Mutating a minibinder against a Xenorhabdus phage integrase domain

The target is a phage integrase SAM-like domain-containing protein from Xenorhabdus.

Target sequence: MLRRAEKISWDELLEEYFRSHMLRPTTKRSYDEVKRGFVNFMGETMLPEEVTHRDVLRWRCYLLGQKKQSVHSWNNKVVHLWAIFNFGIEKRLLPNSQNPFNGVTGKK

Starting binder sequence: NKILKKIAKRFIKYLKSGKKKEAEFILSSLKAYLEKNEDDDEDSDYAEAVYHVLQAMKKNPASLDQGAKILLDFLDQ

Co-folded model of the target and the binder:
């Protein structure tokens, strides 16, 4: 278990995820791009542990409403970030009790 | 992708009914497909994302319901 007083950064969380999973280079790039898009929306100073369910819903409204991205594109982003947060919570790298990406997918 | 959706549904059914060996076979088959397919396209990215969500659901049963919802919504295109 990582040290209790340290707060994991986005880059550290992704590095741990990539260390634990055998991913092709293009797949790693997809995870990085999805993470970058979320961090750009939330702000560079937000840590993974600070993400709330409401933050995720705000991002969904922005992507679907303003950027006119498809529900399919949104669900793809959710798959990536849900997997990262599930891993972080399971490994106790994040203190969260629930994954903030639970239940946020859409239907077409 | 209809094929990935069928694979995911079958995996979820096996895992929920306690058929761990059958679920593991599906994971192994999908992993073998991904290792053989070196294409750098959207279908390959979809298959790899599916594989990792299925793997997470197998490893942590508490995530099964939420993982299944997310995965099936993603594949329902």
């Amino acid at each position: 278990m990582l040290r209790r007083a340290e707060k994991i950064s986005w880059d550290e969380l992704l590095e741990e995820y990539f260390r634990s999973h055998m991913l092709r280079p293009t797949t790693k790039r997809s995870y990085d791009e999805v993470k970058r898009g979320f961090v750009n929306f939330m702000g560079e100073t937000m840590l993974p542990e600070e993400v709330t369910h409401r933050d995720v819903l705000r991002w969904r409204c922005y992507l679907l409403g303003q950027k006119k991205q498809s529900v399919h594109s949104w669900n793809n982003k959710v798959v990536h970030l849900w997997a990262i947060f599930n891993f972080g919570i399971e490994k106790r790298l994040l203190p969260n009790s629930q994954n903030p990406f639970n239940g946020v997918t859409g239907k077409k | 992708n209809k094929i990935l959706k069928k694979i995911a549904k079958r995996f979820i059914k096996y895992l929920k009914s306690g058929k761990k060996k059958e679920a593991e076979f599906i994971l192994s088959s999908l992993k073998a497909y991904l290792e053989k397919n070196e294409d750098d396209d959207e279908d390959s990215d979809y298959a790899e994302a599916v594989y990792h969500v299925l793997q997470a659901m197998k490893k942590n049963p508490a995530s099964l319901d939420q993982g299944a919802k997310i995965l099936l919504d993603f594949l329902d295109q």

Every structure and binding effect described here came from a prediction model, and none was measured.

The first mutant changed D to L at position 40, in a binder loop, and underperformed the starting design in silico. D40 had rested against the target's T26 and hydrogen-bonded to it, whereas leucine, which has no polar side-chain atoms, lay against the target's R24. Binder D45 also switched its hydrogen bond from the target's S30 to T26. This polar patch seemed to suit aspartate better, so the starting design remained the parent.

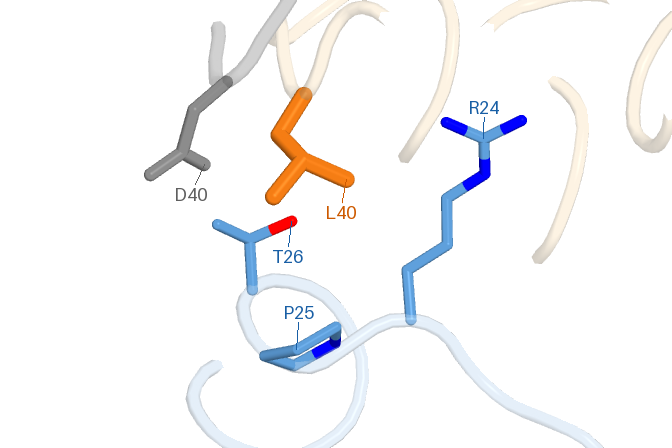
D to L at binder position 40 near the target's R24, P25 and T26, with the old side chain gray, the new one orange and target residues blue. These views use one predicted model apiece and draw its polar contacts as dashes; some don't hold up in repeat predictions, and the text doesn't count them.

Changing G to V at position 67, in helix 4, was predicted to be deleterious. Glycine had only grazed the target's W82, and valine pressed against it. Other contacts formed too, but binder E48 and H52 lost their packing with the target's T27 and L23, respectively. The added bulk may have shifted how the binder sat, and the mutation was dropped.

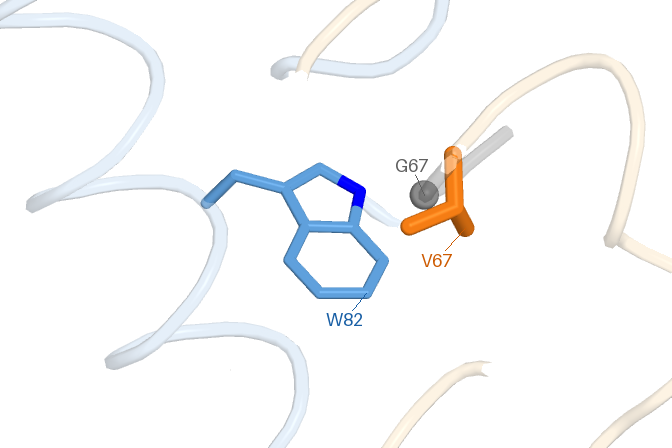
G to V at binder position 67, beside the target's W82.

The predicted effect of D to E at loop position 39 was neutral. Both residues hydrogen-bonded to the target's R24 through the binder's backbone, an interaction that depends little on side-chain length. The parent was kept.

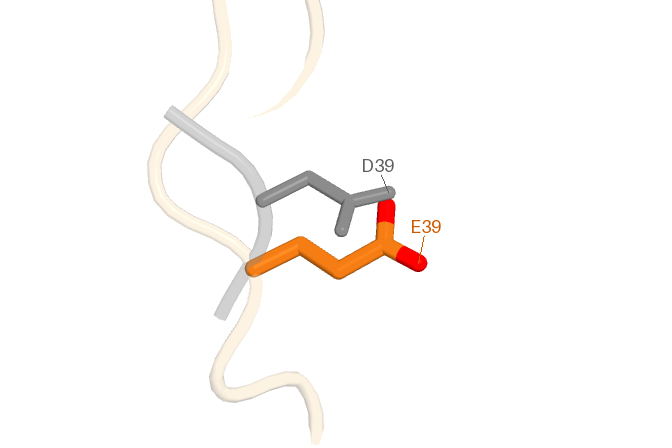
D to E at binder position 39, with no target residue near enough to be drawn.

With H to P at position 52, in helix 3, predicted binding was stronger. Histidine had lain against the target's H21 and L23, while proline only brushed Y17, Y31 and A83. However, binder V53 and A56 now reached the target's W82. Proline is compact and can bend a helix, so it may have let these neighbors settle onto the tryptophan. This mutant became the parent.

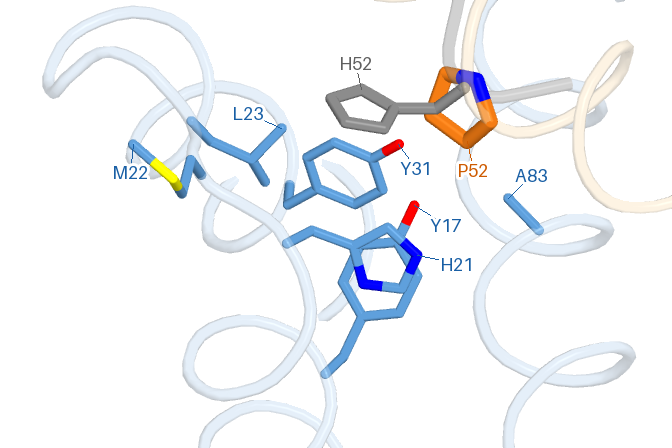
H to P at binder position 52, among the target's Y17, H21, L23, Y31 and A83.

Replacing I with A at position 70, in helix 4, made binding less likely, by the model. Isoleucine had filled a largely hydrophobic patch formed by the target's V78, V79, W82 and T105. Alanine kept only faint contact with V79 and T105, probably leaving the patch underfilled, and binder Y46 lost its hydrogen bond to the target's H72. I70 stayed.

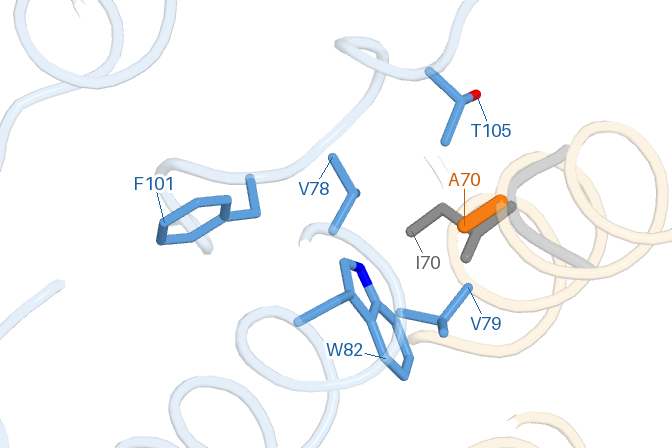
I to A at binder position 70, facing the target's V78, V79, W82 and T105.

E to D at position 48, in helix 3, left predicted binding about the same. The shorter acid gave up packing with the target's L23 and R24 and a hydrogen bond to the R24 backbone. It kept the salt bridge with R24 and the hydrogen bond and packing with T27, which suggests that these mattered more. The parent was unchanged.

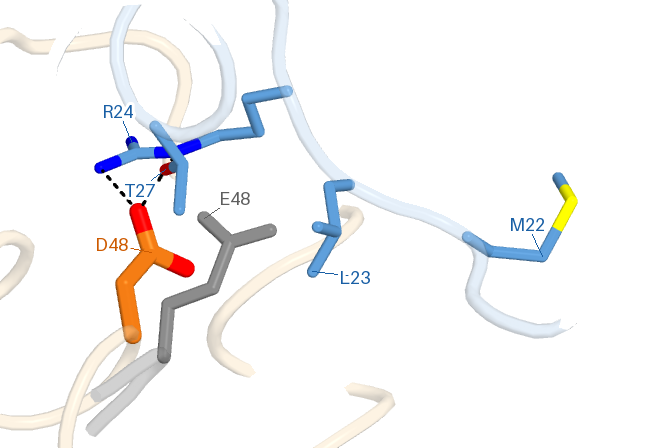
E to D at binder position 48, near the target's L23, R24 and T27.

A double mutant, P to L at position 52 and F to V at position 74 in helix 4, underperformed in silico. Leucine made fuller contact than proline, with the target's H21, L23 and Y31, but binder A56 left the target's W82 and binder E48 lost its salt bridge. Valine kept phenylalanine's contacts with the target's N75 and V79 but no longer reached H72 or N76. Either crowding at 52 or lost coverage at 74 could explain the result, and both mutations were discarded.

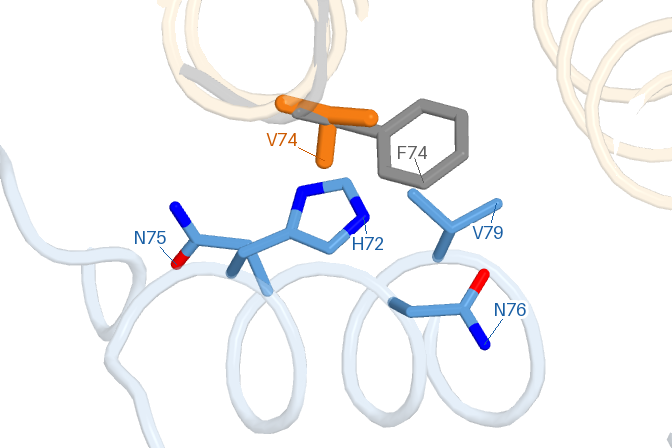
F to V at binder position 74, with the target's H72, N75, N76 and V79.

For G to Q at position 67, the predicted effect was negative. Like valine before it, glutamine leaned on the target's W82, while binder S63 lost contact with that ring and binder I70 lost the target's V78. A nonpolar and a polar replacement had now both fared worse, suggesting that there was little room for a side chain here. Glycine was retained.

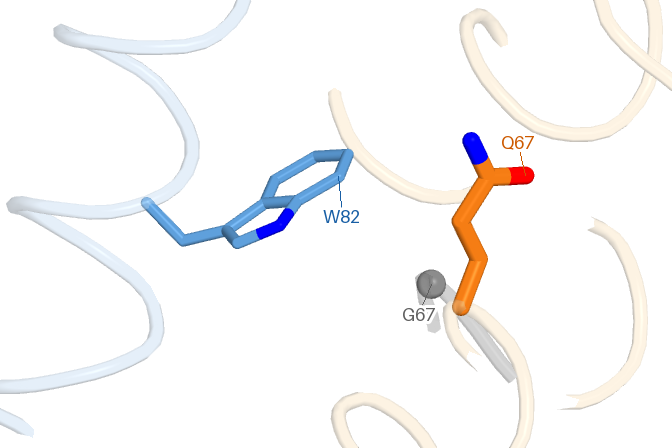
G to Q at binder position 67, next to the target's W82.

Combining E to P at loop position 38 with S to V at position 63, in helix 4, was predicted to be beneficial. Residue 38 hardly met the target's R24 in either form, and residue 63 lay against the target's W82 in both. Valine offers an aromatic ring a more hydrophobic partner than serine does, and proline may stiffen the loop, but neither was tested alone. Both passed into the new parent.

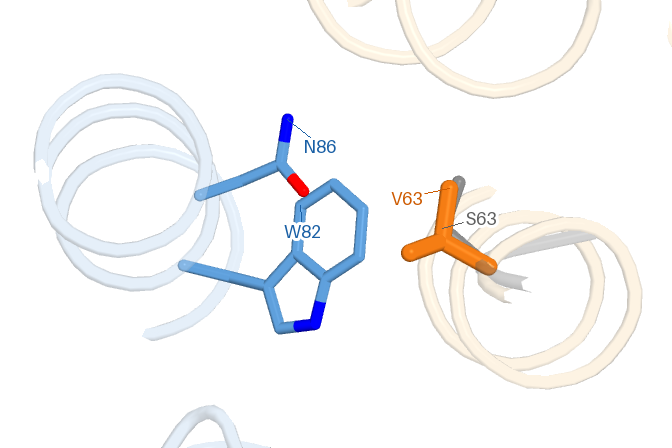
S to V at binder position 63, near the target's W82 and N86.

Predicted binding was far weaker after V to Q at position 53, in helix 3. Glutamine still contacted the target's W82, as valine had, though binder A56 no longer did. That small change in contacts hardly explains so large a drop. A plausible cause is the cost of burying a polar amide where a compact hydrophobic group had been. V53 was kept.

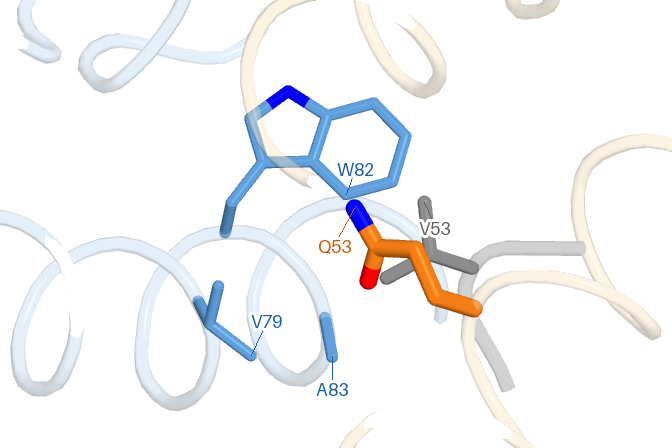
V to Q at binder position 53, with the target's V79, W82 and A83.

K to R at position 31, in helix 2, together with K to Q at position 69, in helix 4, was predicted to be neutral. Arginine reached the backbone of the target's M22 with a hydrogen bond, where lysine had had no stable contact. Glutamine barely met the target's T105, giving up lysine's hydrogen bond to that backbone and its packing with G103. The gain and loss may have canceled, or both may have been minor. Neither mutation was adopted.

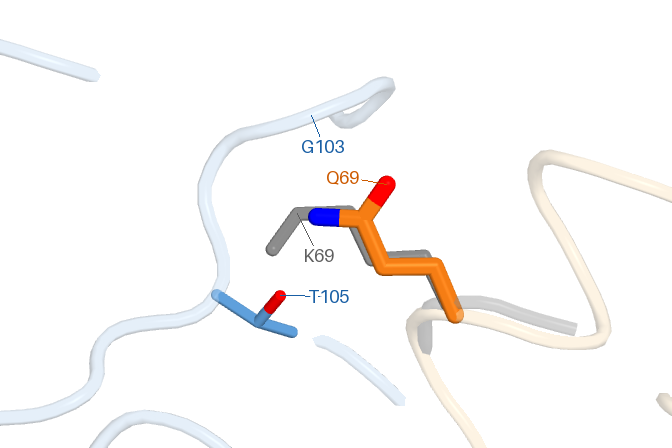
K to Q at binder position 69, near the target's G103 and T105.

The mutant with K to I at position 69 and D to R at position 73, both in helix 4, was far less likely to bind, by the model. It could not be placed reliably on the target, so its contacts are unknown. In the parent, D73 hydrogen-bonded to the target's N75 and T105 and formed a salt bridge with K107. Arginine would bring a positive charge toward that lysine, and isoleucine could not make K69's hydrogen bond. Either may have contributed, and the parent stood.

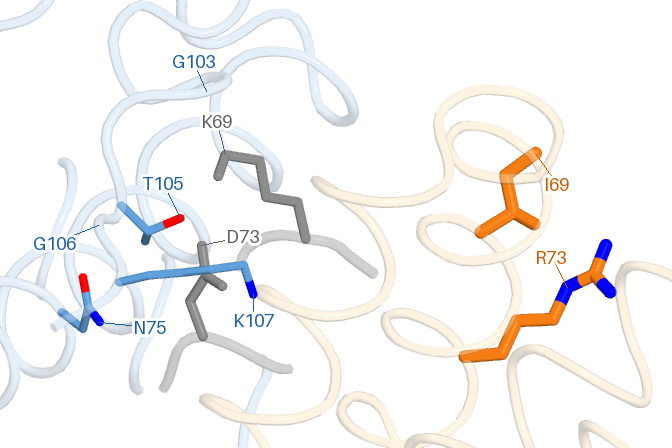
K to I at binder position 69 and D to R at position 73, laid onto the parent's pose near the target's N75, G103, T105 and K107.

Pairing I to A at position 70 with Q to N at position 77, the binder's C-terminus, had a negative predicted effect. Alanine again withdrew from the target's V78 and W82, while residue 77 merely traded a glancing contact with the target's H72 for one with K108. Since alanine had already been unfavorable alone, it was the likelier cause. The mutant was set aside.

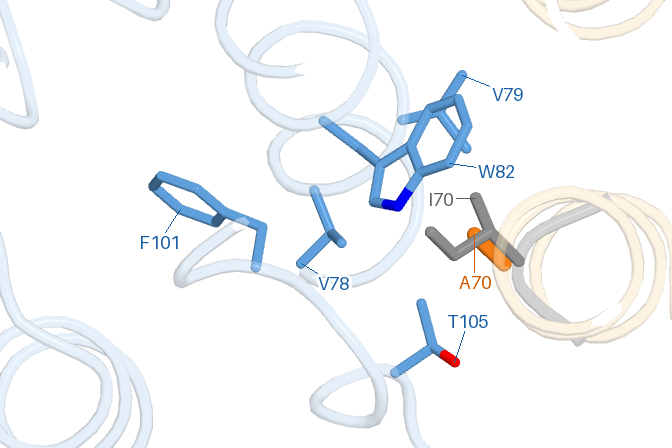
I to A at binder position 70, opposite the target's V78, V79, W82 and T105.

S to L at position 44, in helix 3, plus Q to S at position 66, in helix 4, performed about as well as the parent in silico. Leucine lost serine's hydrogen bonding with the target's R24. At 66, serine stayed against the target's N102 but lacked glutamine's hydrogen bond to the G103 backbone. These bonds appeared dispensable, perhaps because water could replace them. The parent was retained.

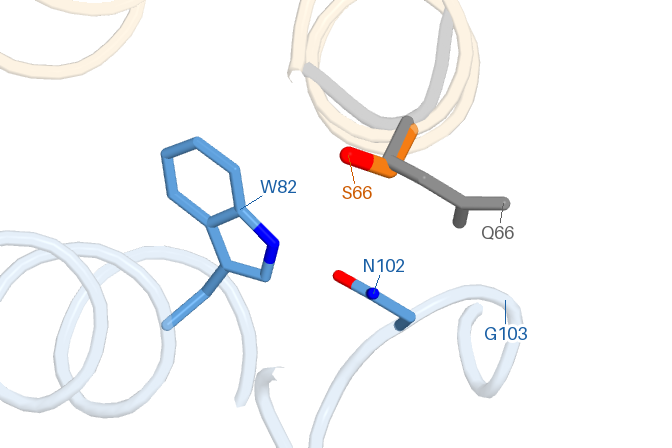
Q to S at binder position 66, with the target's W82, N102 and G103.

E to D at position 48, tried again on the current parent, was once more predicted to be neutral. Aspartate lost the target's L23 but preserved the salt bridge with R24 and the hydrogen bond to T27, so either acid seemed to serve. E48 remained.

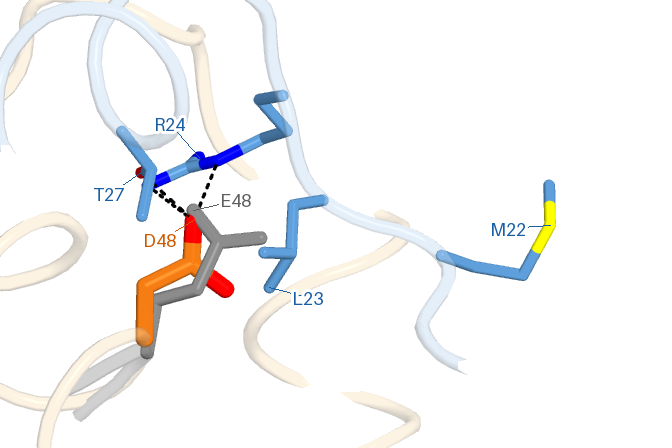
E to D at binder position 48, beside the target's L23, R24 and T27.

When E to D at position 48 was joined by I to N at position 70, predicted binding was much weaker. Aspartate made the same contacts as before, and its neutrality alone pointed to asparagine as the cause. N70 touched the target's W82 and T105 but lost V78 and V79, consistent with a patch that needs a sizable hydrophobic side chain. Neither mutation was kept.

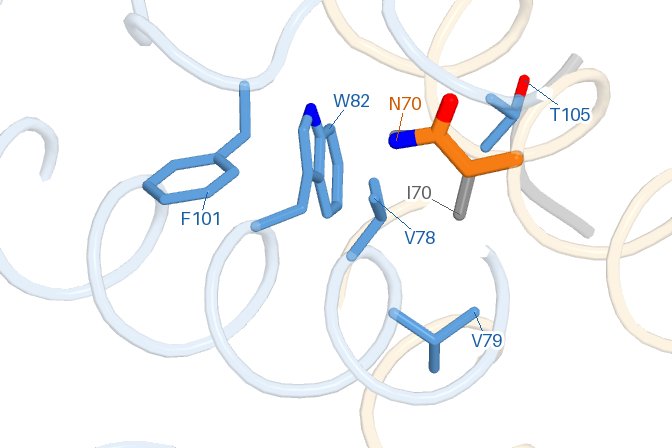
I to N at binder position 70, near the target's V78, V79, W82 and T105.

A to L at position 49, in helix 3, outperformed the parent in silico. Alanine had scarcely reached the target's V79, whereas leucine nestled against Y31, V79 and H80. It apparently filled vacant space with hydrophobic surface, outweighing the loss of contact between binder A56 and the target's W82. This mutant became the parent.

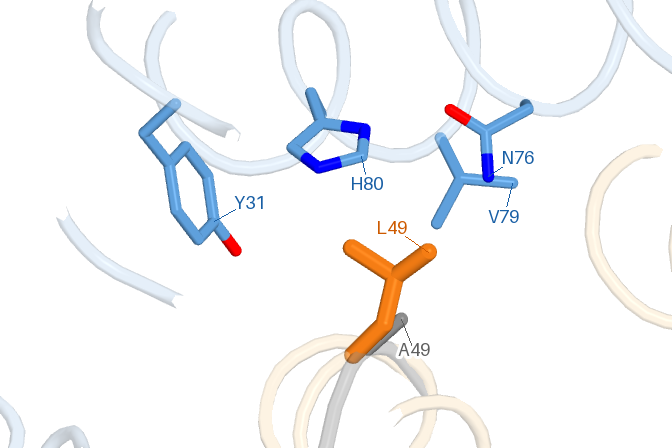
A to L at binder position 49, among the target's Y31, N76, V79 and H80.

E to I at position 48 with D to E at position 73 was predicted to be strongly deleterious. The model found no reliable bound arrangement, so only the parent's contacts offer clues. Isoleucine could not reproduce E48's salt bridge to the target's R24 or its hydrogen bond to T27. Glutamate kept the charge at 73, but its extra length might have disturbed the fit with the target's T105 and K107. The two effects could not be separated, and both mutations were rejected.

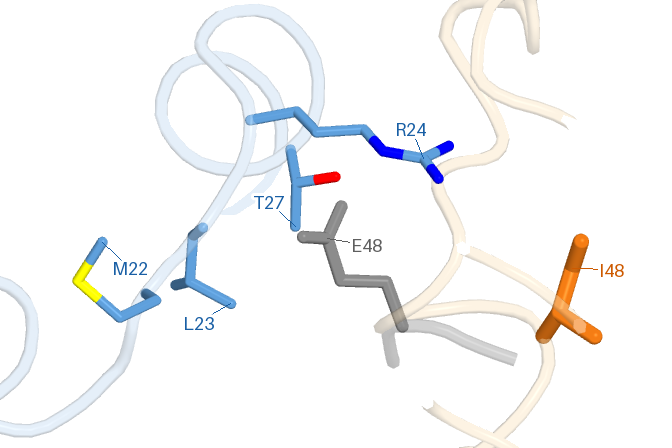
E to I at binder position 48, laid onto the parent's pose near the target's L23, R24 and T27.

The best design carried E to P at position 38, A to L at position 49, H to P at position 52 and S to V at position 63. Its interface was modelled with confidence, and its predicted binding was far stronger than that of the starting design.

Final binder sequence: NKILKKIAKRFIKYLKSGKKKEAEFILSSLKAYLEKNPDDDEDSDYAELVYPVLQAMKKNPAVLDQGAKILLDFLDQ

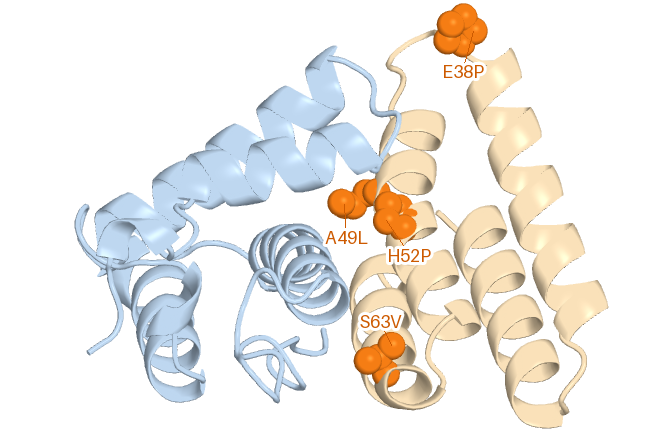
The whole final complex, with the target pale blue, the binder pale orange and the side chains that differ from the start as orange spheres.

For this target, the predictions favor a closely fitted hydrophobic core around its V78, V79 and W82. On the binder, that means leucine at 49 to reach the target's Y31, V79 and H80, valine at 53 and isoleucine at 70. Proline at 52 and glycine at 67 were preferred to the larger residues tried. Valine at 63 and proline at 38 were supported only as a pair, and phenylalanine at 74 was replaced only in a double mutant.

Around that core, the predictions favor aspartate at 40 near the target's T26, either acid at 48 for its R24 and T27, and probably aspartate at 73 for its T105 and K107, although 73 was never changed alone. Binder positions 31, 39, 44, 66 and 69 tolerated some substitutions. The changes to avoid, by the model, are polar residues at 53 or 70, a smaller side chain at 70, added bulk at 67, and combinations that remove the acid at 48 or 73.